# A nanobody interface with an NTF2 family protein

The target is a nuclear transport factor 2 (NTF2) family protein from Emcibacter. Its site spans helices, strands and loops, with hydrophobic and charged side chains close together.

Target sequence: MTIMTDKNLTETLVALEHRLLEAGATACAATFAELLHDDFVEIGKSGRRFVKSDFPEALSGPAPAVSLSDPELRPVTDTLALLLYTTTVTGRDGHIASQARRSSLWQLTDGRWQMIFHQGTPAGIT

Starting nanobody: EVKLVESGGGLVQPGGSLRLSCAASGSNVIFSLMGWYRQTPGKQRDLVADIKISGSTNYGDSVKGRFTISRDNTKNTVYLQMNSLKPEDTAVYYCYGEAQLSTFYWGQGTQVTVSS

Predicted complex (target, then binder):
């Protein structure tokens, strides 16, 4: 089994992360159903554990302004990859409203990458 | 842009009650979790209570049995009914919301003062 190049896989997973972050703006409930593994777990900033069914159908409306930076891919196996990155929410005046350092675990199953774990840690809160 | 706006804080005697509310406005962001934290000067924000969109609740040990959290998903609003208030409950109370992929938001805070 051959692993994709790190650059190609990084770009692929970052694009999937953007689709999840923007799901509310597209009013596309299928995005969570497609991209989250059935065993998906998220540990929230609150410490609460969330599962796939905790994410209802997307609402219509503008997405929050979230940017993703500094992606770092760590392949674990041919079918399992850890992605590390930073998200930034910027206010209307250009000030940083919030930041988080994030880790996501992605699993390749039947030719599809699905997120099985996510956790974000607040950083530099203003 | 998403805004969380708290209301209902104020001054109350020990043993009294207050009801806090927090409304989300701005972008149509689905909050998987809404809740309340409180902070006294020089300390970190402590969990008071939170509630999932499903209705599943969690409470801090010091408020269990005295405070009740609820939410109205059609209004994107969370409420905190605070009964049997004690001087130790004096703090700034912050509304908190968490959305997909742990995107999180804080309100500006509302002062609650319990004094005799």

All structures and effects described here are computed, with no laboratory measurement behind them. Numbering is sequential along each chain and follows no antibody scheme. Substitutions are always in the binder, and each mutant is compared with the incumbent, the best design up to that point.

## CDR3 and its CDR1 and CDR2 neighbours

L33N+T57D+S102Q is expected to reduce affinity. In CDR1, Asn33 keeps leucine's contact with target Phe50 but loses target Arg48. In CDR3, Gln102 gains hydrogen bonds to the target backbone at Ile43 and Gly120, while its own backbone releases target Arg102. The losses may outweigh the gains.

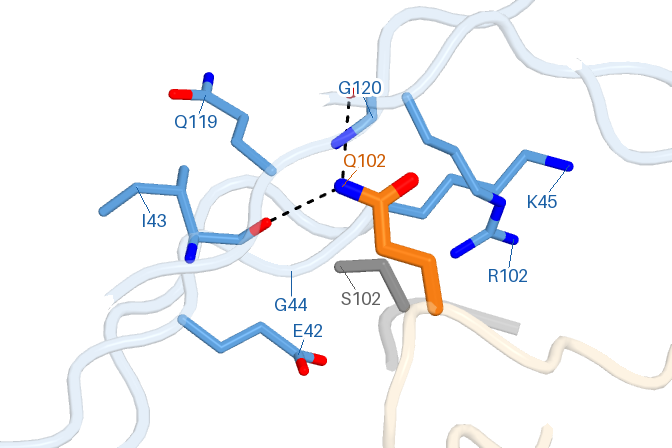
S102Q near target Glu42, Ile43, Arg102 and Gly120, with the old side chain gray, the new one orange and target residues blue. Each close-up shows one of several predicted models, with close polar atoms joined by dashes; the discussion ignores those that don't recur across predictions.

I30M+Q100W+F104Y is predicted to be tolerated, without displacing the incumbent. Binder Trp100 reaches more hydrophobic surface than glutamine, adding target Leu20, Leu36, Phe40 and Met115. However, binder Leu101 loses target Leu20 and Met115, so the neighbours may simply be trading contacts.

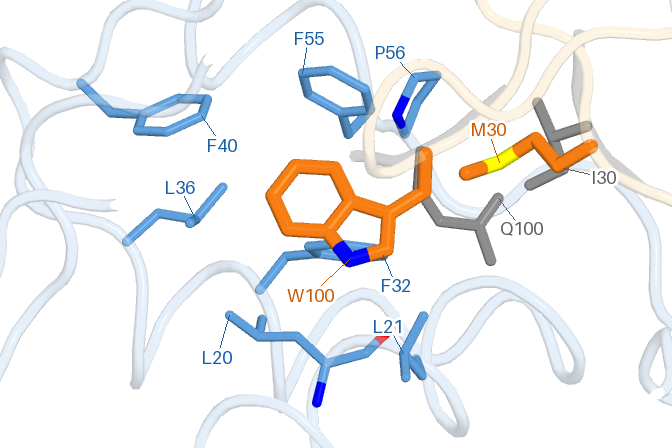
Q100W and I30M with target Leu20, Phe32, Phe40, Phe55 and Pro56.

For D50G+Y96L+S102T, the predicted damage is severe. No reliable complex emerges, so the cause is uncertain. The substitutions remove the CDR2 carboxylate that pairs with target Arg48 and the CDR3 ring that rests against target Lys45.

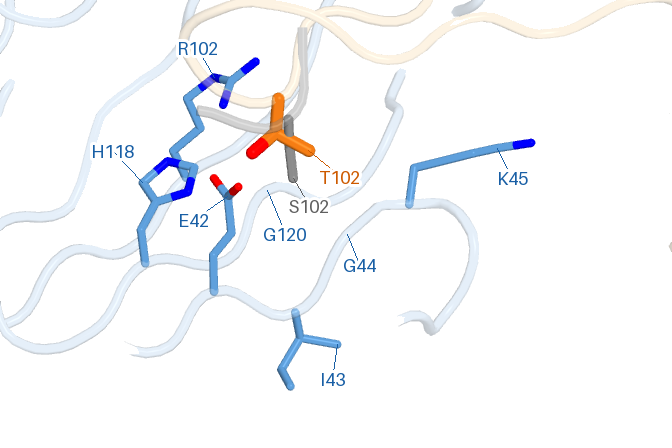
S102T, overlaid on the earlier pose, near target Glu42 and Arg102.

Affinity is expected to fall with L33N+K52M+L101K. The binder docks differently, and its position 52 loses the salt bridge to target Asp54. Binder Lys101 pairs with target Glu17 but gives up leucine's hydrophobic contacts with target Leu20 and Leu21.

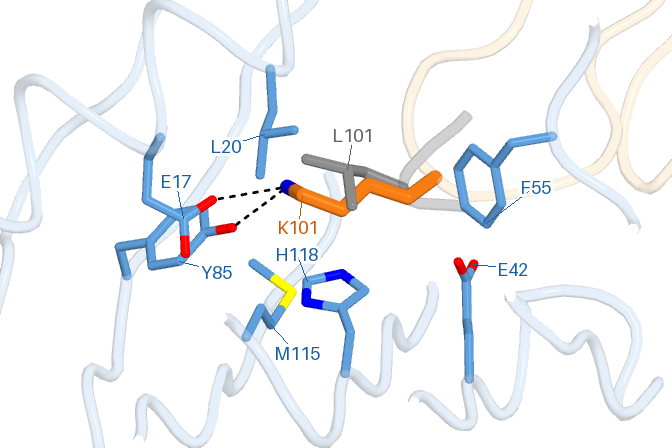
L101K among target Glu17, Leu20, Tyr85 and His118.

N28G+Q100M+S102L is predicted to be advantageous and becomes the incumbent. In a shifted pose, binder Met100 lies against target Phe40, Phe50 and Phe55, an aromatic cluster that plausibly suits a flexible thioether better than glutamine's amide. Binder Gly28 and Ile30 form backbone hydrogen bonds with target Leu59 and Glu57, respectively. No single substitution can be credited.

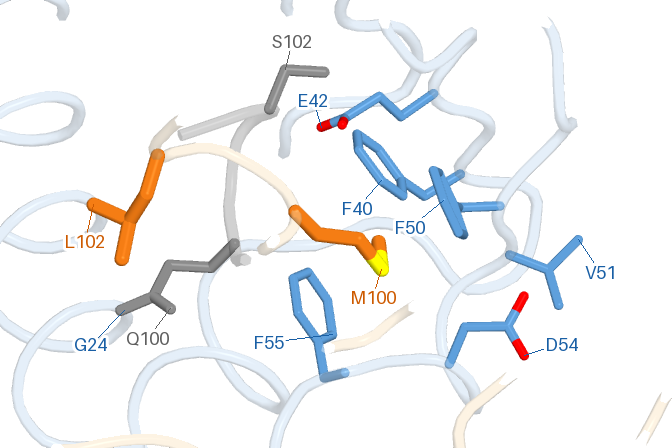
Q100M and S102L with target Phe40, Glu42, Phe50 and Phe55.

## The target's charged residues and hydrophobic surface

L33S+Y96S+T103Y is expected to reduce affinity sharply. The small serines at binder positions 33 and 96 lose target Arg48 and Ser46, respectively, and the pose shifts. New contacts from binder Tyr103 to target Gly24, Ala25, Pro64 and Val66 apparently cannot compensate.

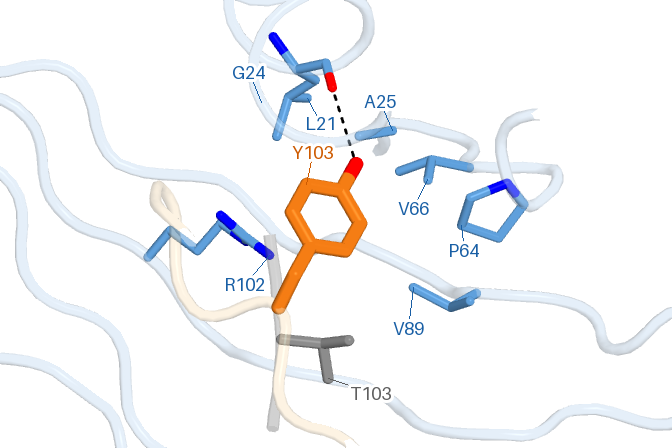
T103Y beside target Leu21, Gly24, Ala25, Pro64 and Val66.

D50N+L101E+F104L is predicted to be highly damaging. Neutral Asn50 in the binder loses the salt bridge to target Arg48. In a different pose, binder Glu101 pairs with target Lys45 and Arg102 but abandons target Phe32, Leu36 and Met115, suggesting that new ion pairs are a poor exchange for the old interface.

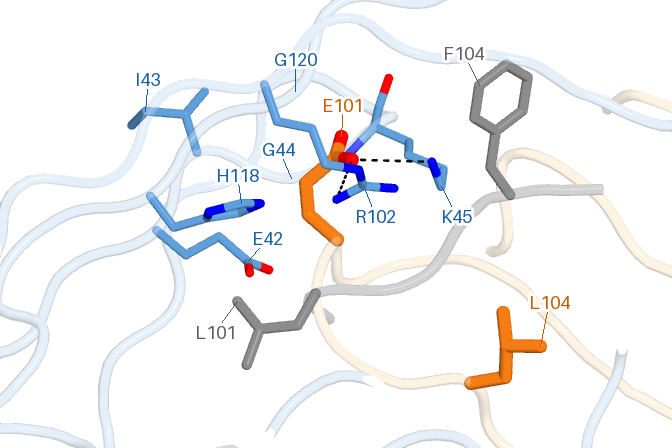
L101E and F104L with target Glu42, Lys45, Arg102 and His118.

Lower affinity is predicted for G26S+L101W. Binder Trp101 adds contacts with target Leu20 and Leu21 and a hydrogen bond to target His118, yet CDR1 loses its backbone bonds to target Glu57 and Leu59. Either the bulky indole or the loss of a flexible glycine could be responsible.

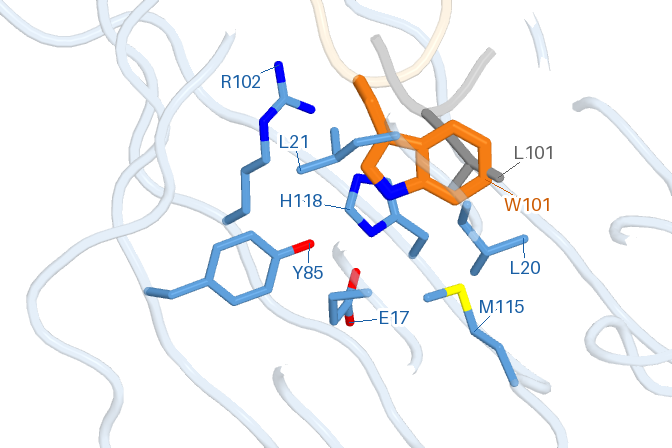
L101W among target Leu20, Leu21, Met115 and His118.

## CDR1 and the target loop around Pro56

I30H+L33Y+F104L is expected to reduce affinity greatly, and its placement on the target is unresolved. In the incumbent, binder Ile30 lies against target Glu57 and Leu59, and binder Leu33 against target Arg48 and Phe50. More polar aromatic rings may fit these sites poorly.

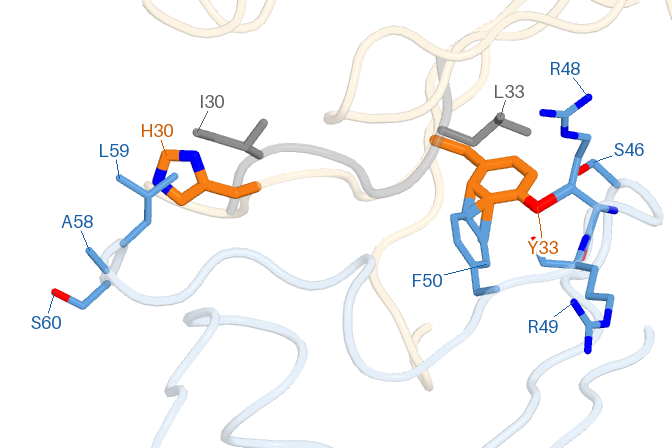
I30H and L33Y with target Arg48, Phe50 and Leu59.

The prediction for V29L+Y96R+E98S is strongly damaging, with no dependable pose. Serine probably cannot reproduce the hydrogen bonds from binder Glu98 to the target's Lys45–Ser46 loop, and binder Arg96 would bring positive charge near that lysine. The CDR1 substitution also enlarges a side chain touching target Pro56.

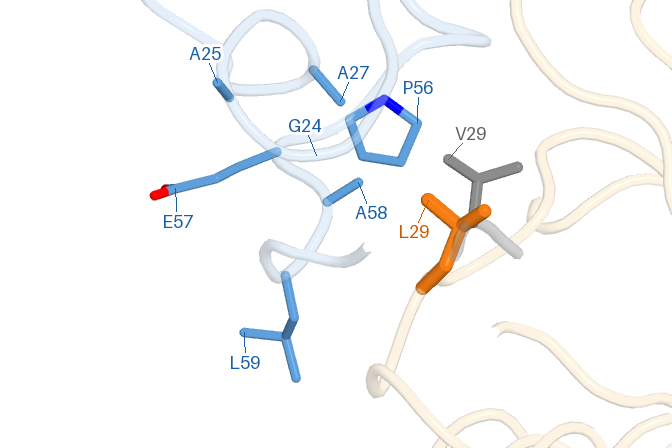
V29L near target Ala25, Ala27 and Pro56.

A large loss of affinity is expected from I30P+D50G+I53V, which also lacks a trustworthy pose. Proline has no amide hydrogen and restricts the backbone, which could disrupt the bond between binder position 30 and target Glu57. The binder again loses the acidic partner of target Arg48.

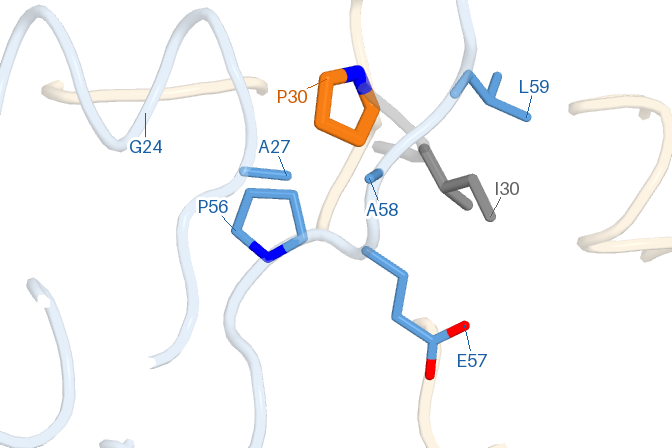
I30P, overlaid on the earlier pose, beside target Pro56, Glu57 and Leu59.

S32M+M100V is predicted to be very damaging. The shorter binder Val100 loses target Phe40, Phe50 and Phe55, while binder Met32 spreads onto target Phe55 and Pro56. The pose shifts and CDR1 loses its backbone bonds to target Glu57 and Leu59, possibly through crowding or weaker anchoring.

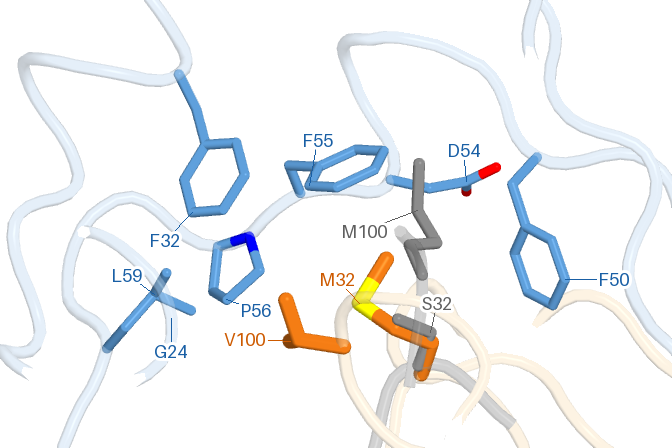
M100V and S32M with target Gly24, Phe32, Phe50 and Phe55.

G28N+A99R is expected to enhance affinity and is carried forward. Binder Arg99 hydrogen-bonds to the backbone of target Gly24, whereas alanine has no stable contact. The restored binder Asn28 loses the bond to target Leu59 and only grazes target Ser60. The new bond may help, but the substitutions are not tested separately.

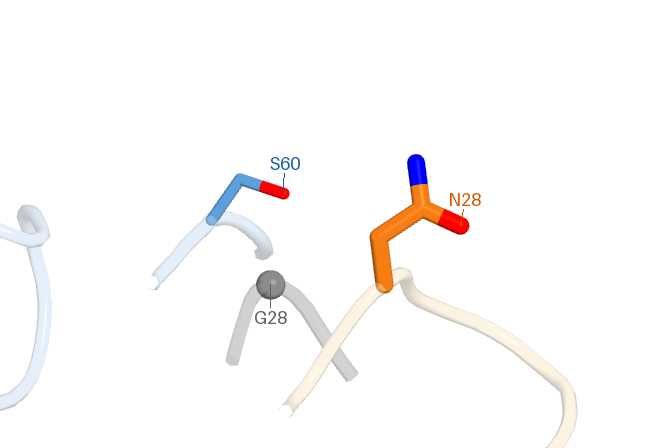
G28N near target Ser60, with the old binder overlaid on the new pose.

## CDR2 and the far end of CDR3

K52S+L101N+L102P is predicted to be severely damaging and yields no reliable complex. It removes the lysine paired with target Asp54 and the leucine lying against target Phe32, Leu36 and Phe40. Proline may also distort the CDR3 backbone where it bonds to target Glu42 and Arg102.

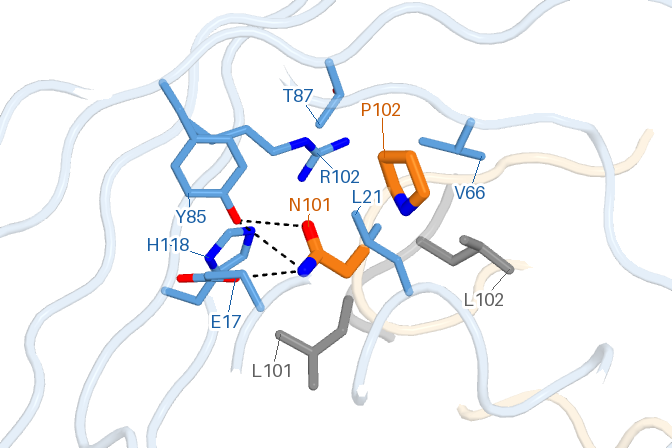
L101N and L102P with target Leu21, Tyr85, Arg102 and His118.

Enhanced affinity is expected for S54T+T103D+F104L, which becomes the incumbent. Where threonine makes little contact, binder Asp103 forms salt bridges with target Lys45 and Arg102 and a hydrogen bond with target Ser98. Charge complementarity is a plausible explanation, though not an isolated one. Binder Leu104 touches target Lys45 and Ser46, and binder Thr54 stays peripheral.

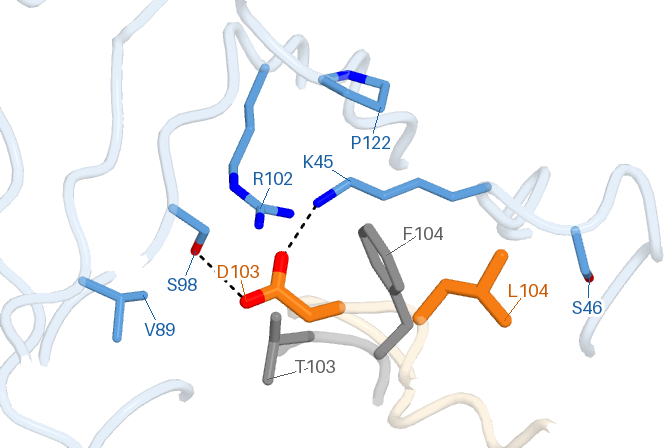
T103D and F104L with target Lys45, Ser46, Ser98 and Arg102.

F31L+S56G is predicted to be neutral, so the incumbent stands. Neither position engages the target appreciably before or after. Elsewhere, binder Thr54 gains a hydrogen bond to target Asp54 while binder Asp103 loses its salt bridge to target Arg102, changes that may cancel.

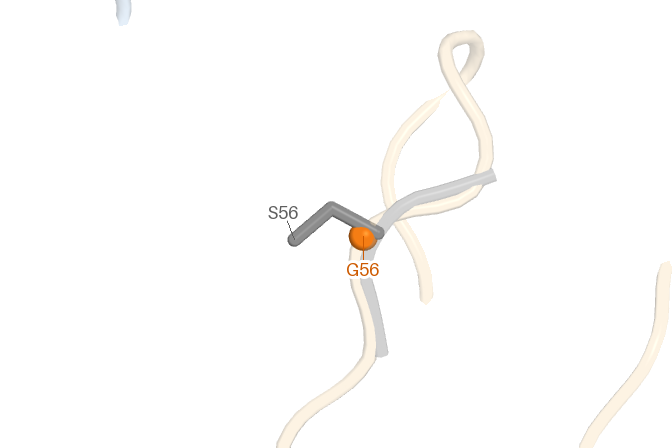
S56G, with no target residue close enough to be drawn.

## The assembled interface

The best design overall carries S54T+A99R+Q100M+S102L+T103D+F104L, and its predicted interface is far better than that of the starting nanobody.

Final nanobody: EVKLVESGGGLVQPGGSLRLSCAASGSNVIFSLMGWYRQTPGKQRDLVADIKITGSTNYGDSVKGRFTISRDNTKNTVYLQMNSLKPEDTAVYYCYGERMLLDLYWGQGTQVTVSS

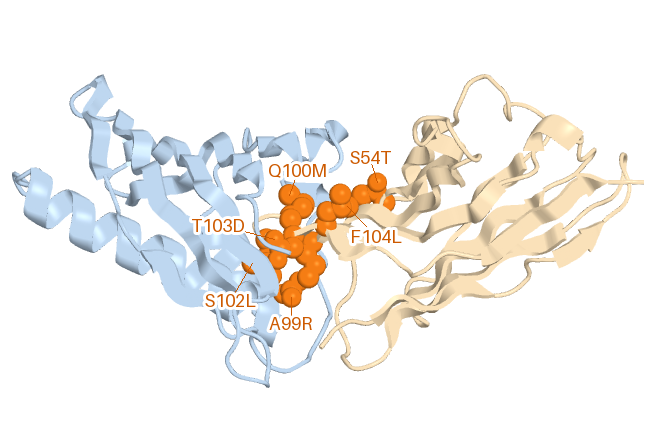
The final complex, with the target pale blue, the binder pale orange and side chains that differ from the start as orange spheres.

In CDR3, the predictions favor a hydrophobic centre flanked by acids. Binder Met100 meets target Phe40, Phe50 and Phe55, and binder Leu101 meets target Leu20 and His118, with the backbone of binder positions 101 and 102 bonding to target Glu42 and Arg102. On either side, binder Glu98 hydrogen-bonds to the target's Lys45–Ser46 loop, and binder Asp103 pairs with target Lys45 and Arg102.

In CDR2, they favor Asp50 and Lys52, opposite target Arg48 and Asp54. In CDR1, they favor aliphatic Ile30 against target Pro56 and Leu59, and aliphatic Leu33 against target Arg48 and Phe50.

The predictions disfavor mutants that neutralize binder Asp50 or Lys52, replace its Leu33 or Tyr96, put a polar or bulky residue at 101, shorten Met100 to valine, or introduce proline where the backbone bonds to the target. Each of these cautions is inferred from substitutions made in combination.